Interviewer: The target is holo-[acyl-carrier-protein] synthase from the Bacteroidota/Chlorobiota group.

Target sequence: MSSVYGIGVDIEEVQRFEELTGKWGTRFEERMYTKMEIEYCRGKTSPAQHFAARFAAKEAFAKAIGTGWTGAFRWRDVEVRNDDAGKPHFILHNSLEEQFGQLNVHLSLSHTRAYVTAMVVIQNSGE

Starting minibinder: MKKRRYHVVDDAYDMNILVVPLDEDEENFRLYIKFGDKTYVKDVDAIELDAIRSSTNRTVTEIEQ

Co-folded model of the target and the binder:
Amino acid sequence: MSSVYGIGVDIEEVQRFEELTGKWGTRFEERMYTKMEIEYCRGKTSPAQHFAARFAAKEAFAKAIGTGWTGAFRWRDVEVRNDDAGKPHFILHNSLEEQFGQLNVHLSLSHTRAYVTAMVVIQNSGE
Amino acid sequence: MKKRRYHVVDDAYDMNILVVPLDEDEENFRLYIKFGDKTYVKDVDAIELDAIRSSTNRTVTEIEQ
């Protein structure tokens, strides 16, 4: 069993994502999310909830790597995707993929109407 | 007030950010991020800053001179 590299958790209020989108329009979405994430979220009944979930996941990842959103961290380089069963996972890009792509990164999301929480566990590689 | 400096605090995560505007229009900012025992510097625009500082578990404390 490999050791834990880091853990991060984040909780987000869905309404603030309605407010951010209202204030900045699509500029907010394009700054913080990949095109694929935007397409996924906009296709949902409650886009703000899904944007909130992705932000929470990215924030939890930043906490798990121990540097927050500093250094090489870029919001769009930590992409959330759902597999065929709907389970979320990360696709890492650029320097984040280079630094952390060999580690085992786990993501879990939970929602209410008002809040989203994300938890990230990063394990060192096993042999 | 023009070019106000302020802090964004996340007590639960032991994070403190000093926000310094880089231009008169307040479109670009320098963040001095204390994260545990280390300090990091990152430049952000107004959109990314708003996303960071408006998080539910963060508070803004203004510093006026």

Designer: Every structure and effect here comes from a predictive model, with no binding measured.

Interviewer: What do M15S, E48D and N57I do to the binder? Strand residue Met15 touches target Trp69, helical Glu48 hydrogen-bonds to target Trp75, and loop residue Asn57 grazes target Lys63.

Designer: Predicted affinity is lower, and the binder cannot be placed reliably. Shorter side chains may fall short of the tryptophans, but no single mutation can be blamed.

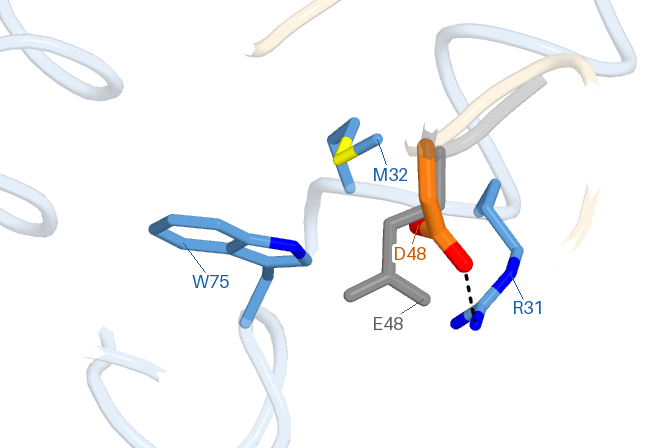
E48D near target Arg31, Met32 and Trp75, with the old side chain gray, the new one orange and target residues blue. The close-ups each come from a single predicted structure, whose polar contacts are dashed; the description keeps to bonds found in a majority of the models.

Interviewer: And Y13L? That loop tyrosine rests against target Lys63.

Designer: Predicted affinity is about the same, so the starting design stays. Leucine keeps the contact, suggesting the ring is dispensable.

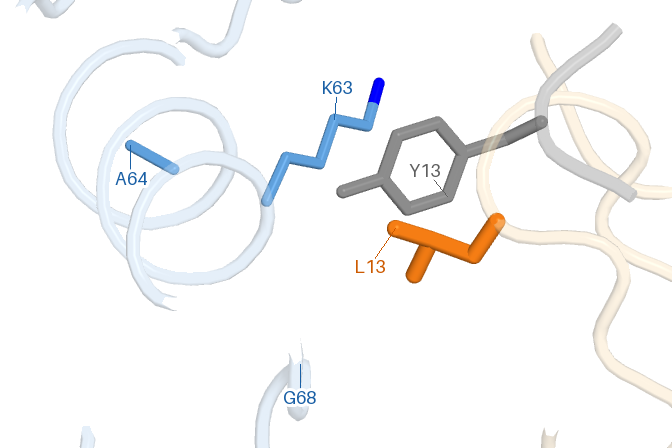
Y13L beside target Lys63, Ala64 and Gly68.

Interviewer: What about I33Y, D50Y and A51W? Strand residue Ile33 touches target Trp69 and Thr70. In the helix, Asp50 pairs with target Lys23 and hydrogen-bonds to Trp24, while Ala51 meets target Arg16 and Met32.

Designer: Together they are predicted to diminish binding. Trp51 reaches widely, including target Phe17 and Phe55, but Tyr33 leaves Trp69, Tyr50 makes neither polar bond, and binder Glu48 loses Trp75. Added bulk apparently fails to repay those losses.

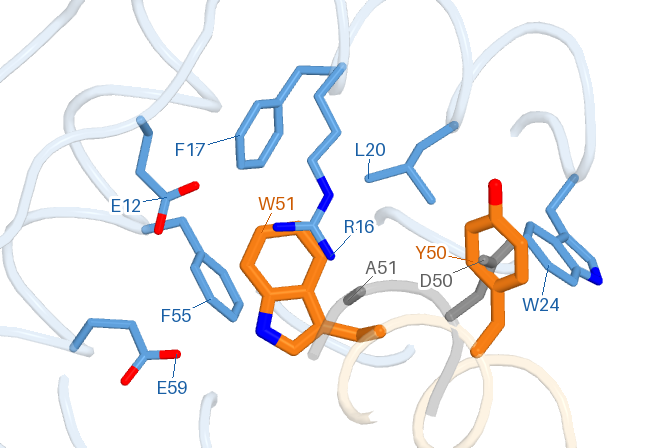
A51W and D50Y among target Arg16, Phe17, Leu20, Trp24 and Phe55.

Interviewer: How does S54W fare? This helical serine hydrogen-bonds to target Arg16.

Designer: It leaves predicted binding essentially unchanged and is not kept. Trp54 bonds to Arg16 through its backbone, so the hydroxyl seems unnecessary.

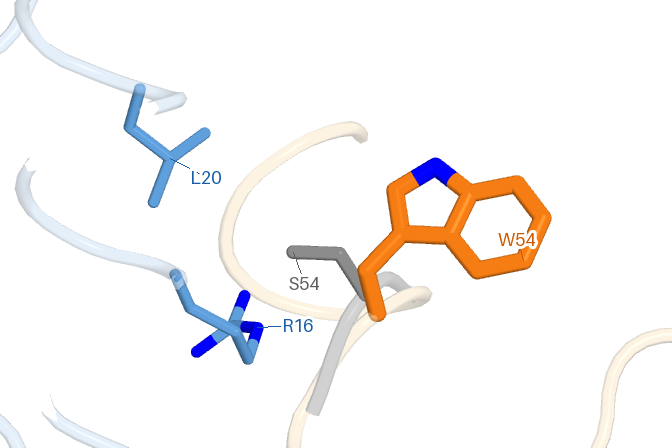
S54W near target Arg16 and Leu20.

Interviewer: Take I33M, K42Y and A46S. Ile33 touches target Trp69 and Thr70, strand residue Lys42 bonds to the target backbone at Trp69 and Phe73, and helical Ala46 meets target Trp24.

Designer: Predicted affinity drops. Tyr42 spreads along the target loop but loses the Trp69 hydrogen bond, Met33 leaves Thr70, and Ser46 only brushes Trp24. Any of these losses could matter.

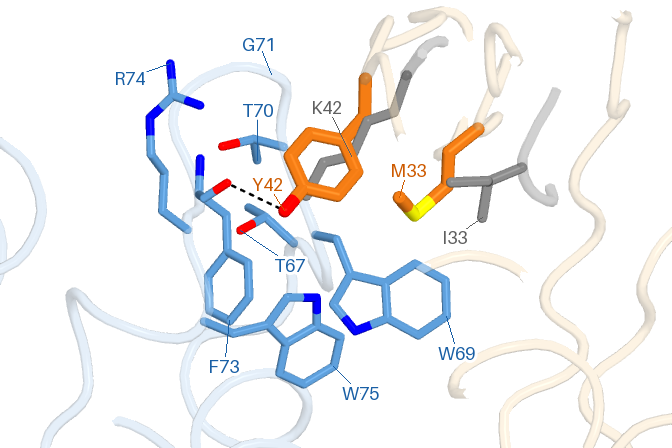
K42Y and I33M by target Trp69, Thr70, Gly71 and Phe73.

Interviewer: And F35N? This strand phenylalanine lies along target Gly66, Thr67 and Gly68.

Designer: It is predicted to boost binding, giving a new best design so far. Asn35 makes no lasting target contact and Ile33 loses its hold, but binder Lys38 now bonds to the Gly66 backbone and binder Arg58 touches Trp69. Perhaps removing the ring lets the sheet settle differently; the contacts don't fully explain it.

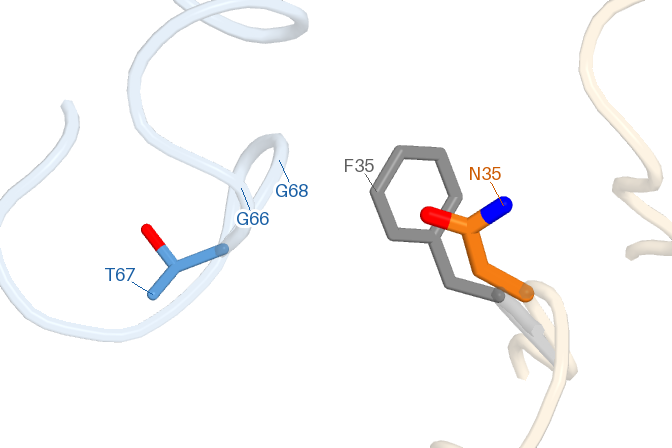
F35N opposite target Gly66, Thr67 and Gly68.

Interviewer: What do D11K, I47P and D50S add? Binder Asp11 is in a loop, clear of the target. Helical Ile47 touches target Trp24, Arg27, Phe28 and Arg31, while Asp50 engages Leu20, Lys23 and Trp24.

Designer: Predicted affinity is higher, and all three join the best design so far. Lys11 stays clear, Pro47 keeps all but Arg31, and Ser50 retains the Trp24 hydrogen bond. Binder Glu27 gains a salt bridge to target Arg27. Proline often suits a helix's first turn and may help here, though its effect isn't isolated.

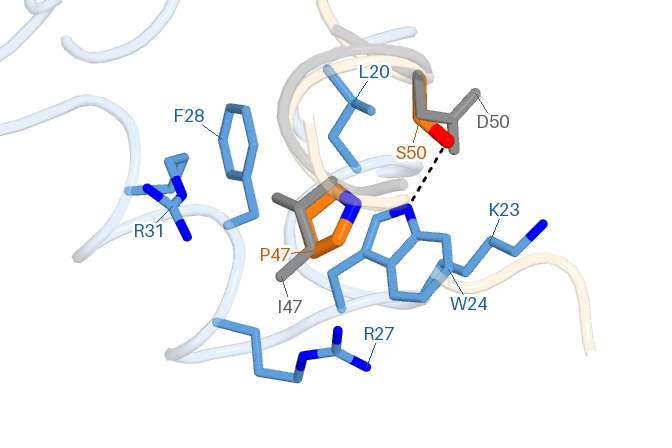
I47P and D50S near target Lys23, Trp24, Arg27 and Phe28.

Interviewer: Consider K3L, Y13L and S54A. Loop residue Lys3 has no regular target partner, Tyr13 touches target Lys63, and Ser54 bonds to target Arg16.

Designer: The combination is predicted to boost binding and becomes the best design so far. Leu3 stays off the target, and Leu13 adds target Gly68. Ala54 keeps a backbone bond to Arg16 and nestles against it and Leu20. Alanine plausibly suits both the helix and that nonpolar patch, but the credit is shared.

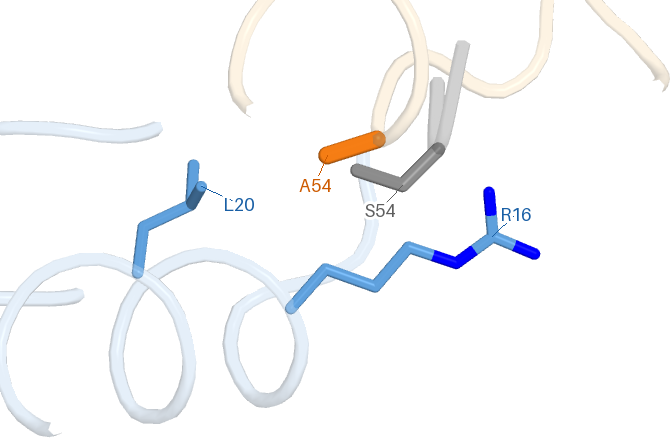
S54A beside target Arg16 and Leu20.

Interviewer: What about V41I, at a strand position with no lasting target contact?

Designer: Predicted affinity holds level, so valine stays. Isoleucine doesn't engage the target either, which probably explains it.

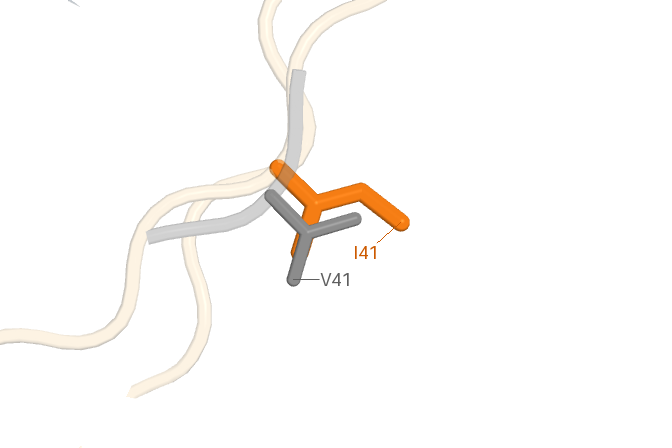
V41I, with no target residue close enough to draw.

Interviewer: And L13I, E48Q and A54P? Leu13 touches target Lys63 and Gly68. Glu48 now pairs with target Arg31 and meets Met32 and Trp75, while Ala54 sits against Arg16 and Leu20.

Designer: Predicted affinity is far lower, with no dependable binding arrangement. Glutamine cannot form the salt bridge, and proline late in a helix may distort it, but both explanations are inferences.

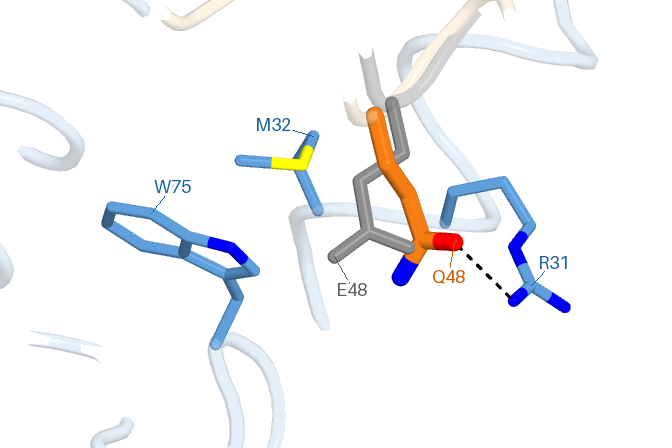
E48Q near target Arg31, Met32 and Trp75.

Interviewer: How about T56V? This loop threonine hydrogen-bonds to the backbone of target Ile11, and its own backbone bonds to target Glu12.

Designer: It is predicted to diminish binding. Valine touches both residues and keeps the Glu12 bond, but the Ile11 bond goes, as does binder Asn57's bond to target Lys63. The two side chains are similar in shape, so the hydroxyl probably anchors this loop to the target's strand.

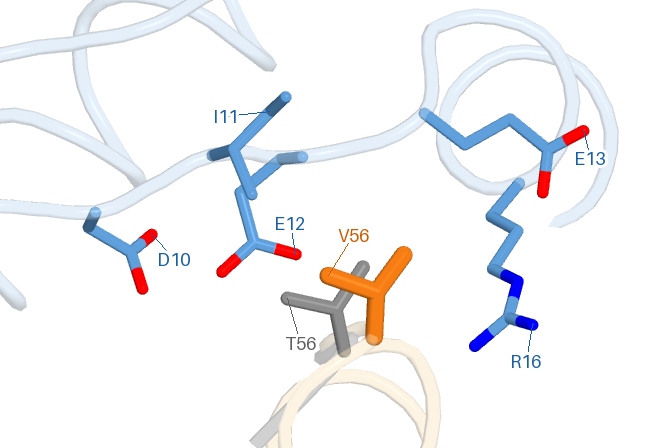
T56V along target Asp10, Ile11 and Glu12.

Interviewer: Take D45G, E48W and A51T. Strand residue Asp45 and helical Glu48 both pair with target Arg31, and Ala51 touches target Phe28 and Met32.

Designer: Predicted affinity falls sharply, and the binder's position becomes uncertain. Arg31 loses these acidic partners, and the larger residues may crowd the helix face.

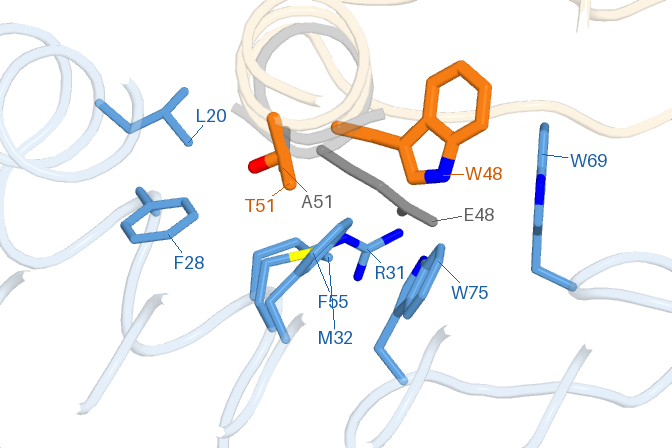
A51T and E48W overlaid on the earlier design's pose, near target Phe28, Arg31, Met32 and Trp75.

Interviewer: What of S50Y, I52V and R58L? Ser50 bonds to target Trp24, helical Ile52 touches target Trp69, and strand residue Arg58 meets Trp69 and pairs with target Glu59.

Designer: They are predicted to diminish binding greatly, leaving no trustworthy model of the complex. Leucine cannot pair with Glu59, and valine may not reach Trp69, though the cause is unresolved.

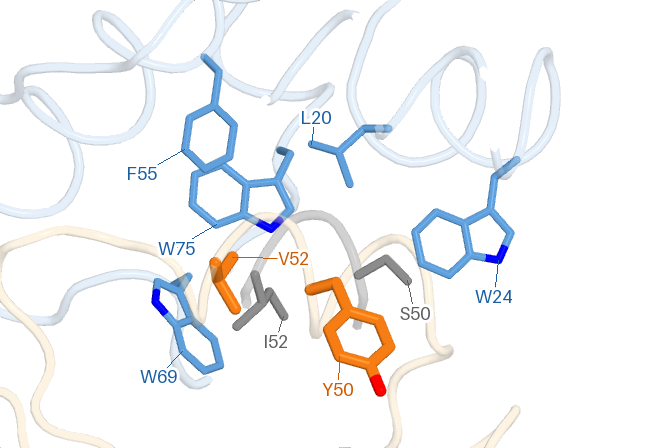
S50Y and I52V near target Trp24, Trp69 and Trp75.

Interviewer: And D10A, S50M and I52L? Binder Asp10, on a strand, skims target Trp69; Ser50 bonds to Trp24, and Ile52 touches Trp69.

Designer: Predicted affinity is much lower, again without a reliable placement. Positions 50 and 52 may be sensitive to shape, but neither is changed alone.

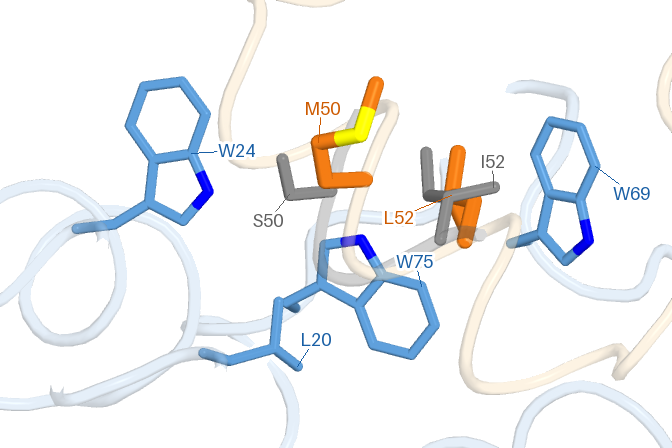
S50M and I52L near target Leu20, Trp24, Trp69 and Trp75.

Interviewer: What does E27D do? This binder loop glutamate pairs with target Arg27.

Designer: Predicted binding hardly moves, and glutamate stays. Aspartate keeps the salt bridge, so length seems unimportant here.

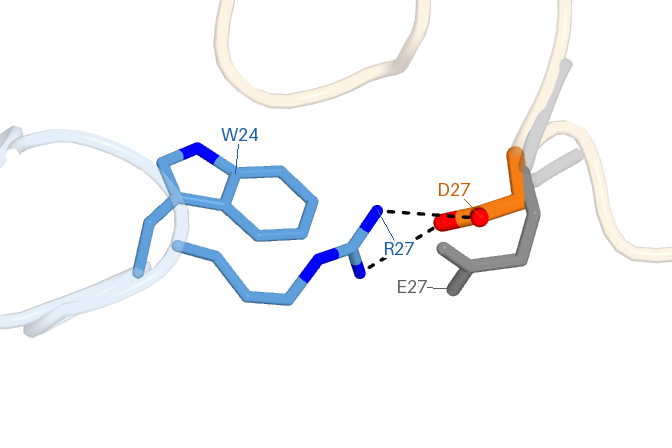
E27D near target Trp24 and Arg27.

Interviewer: Consider M15E, P47I and A54S. Met15 touches target Trp69 and Thr70, Pro47 meets Trp24, Arg27 and Phe28, and Ala54 rests on Arg16 and Leu20.

Designer: Predicted affinity is far lower. Ile47 regains target Arg31, but Glu15 lets go of the target, Ser54 lacks the Leu20 contact, and binder Glu27 loses its salt bridge. A charge probably suits Trp69's ring poorly, although undoing two earlier mutations may also contribute.

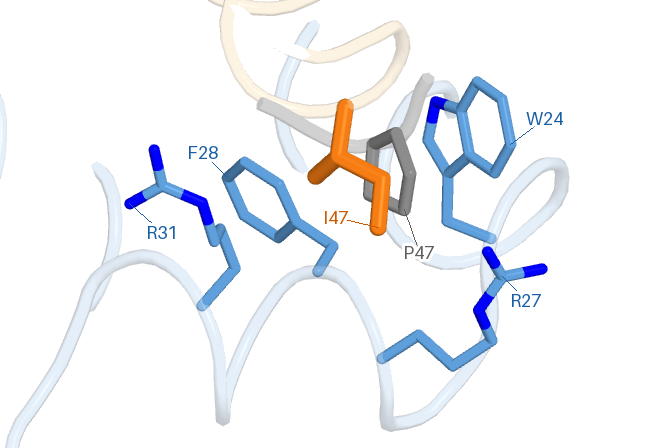
P47I beside target Trp24, Arg27, Phe28 and Arg31.

Interviewer: And K42R, D45E and S55A? Lys42 lies against target Trp69 and bonds to its backbone, Asp45 pairs with Arg31, and loop residue Ser55 bonds to target Glu12 and touches Phe55.

Designer: These are predicted to diminish binding substantially. Arg42 bonds to the target backbone but no longer rests on Trp69, and sits near the like-charged target Arg74. Glu45 switches to target Arg27, and Ala55 loses the Glu12 bond. Even conservative swaps seem able to upset this geometry.

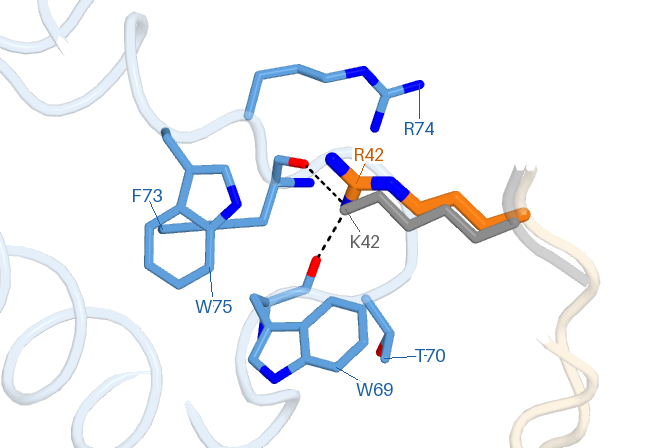
K42R near target Trp69, Phe73 and Arg74.

Interviewer: Which design comes out best overall?

Designer: The one carrying K3L, D11K, Y13L, F35N, I47P, D50S and S54A. Its predicted affinity is far higher than the starting design's, and its interface is modelled with confidence.

Final sequence: MKLRRYHVVDKALDMNILVVPLDEDEENFRLYIKNGDKTYVKDVDAPELSAIRASTNRTVTEIEQ

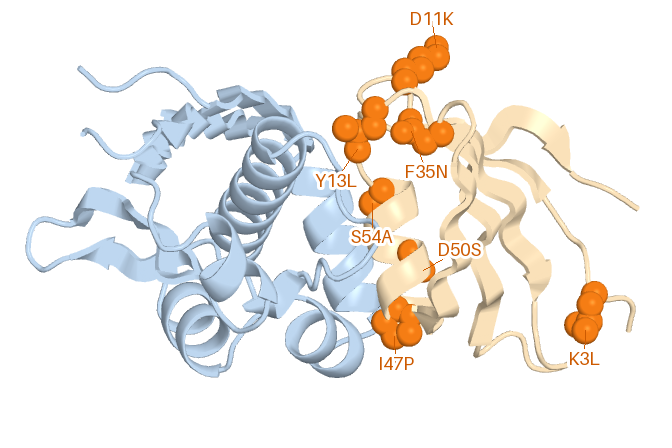
The final complex, with the target pale blue, the binder pale orange and side chains that differ from the start as orange spheres.

Interviewer: What does this target want from a binder?

Designer: The predictions favor nonpolar cover for target Trp69, from binder Met15, Ile17, Leu31, Ile33 and Ile52, with Lys42 bonding to its backbone. They favor compact helix residues, Ala46, Pro47, Ser50, Ala51 and Ala54, against the target surface formed by Leu20, Trp24, Phe28 and Met32.

Around these, the favored pattern has binder Asp45 and Glu48 facing target Arg31, an acid at binder position 27 facing target Arg27, and binder Arg58 facing target Glu59. Hydroxyls on binder Ser55 and Thr56 bond to target Glu12 and Ile11.

The clearest things to avoid are phenylalanine at binder position 35 and losing the hydroxyl at 56, since each is tested alone. Bulk at 50 or 51, a polar residue at 15 and replacing Glu48 also look unfavorable, but that evidence comes only from combined mutations.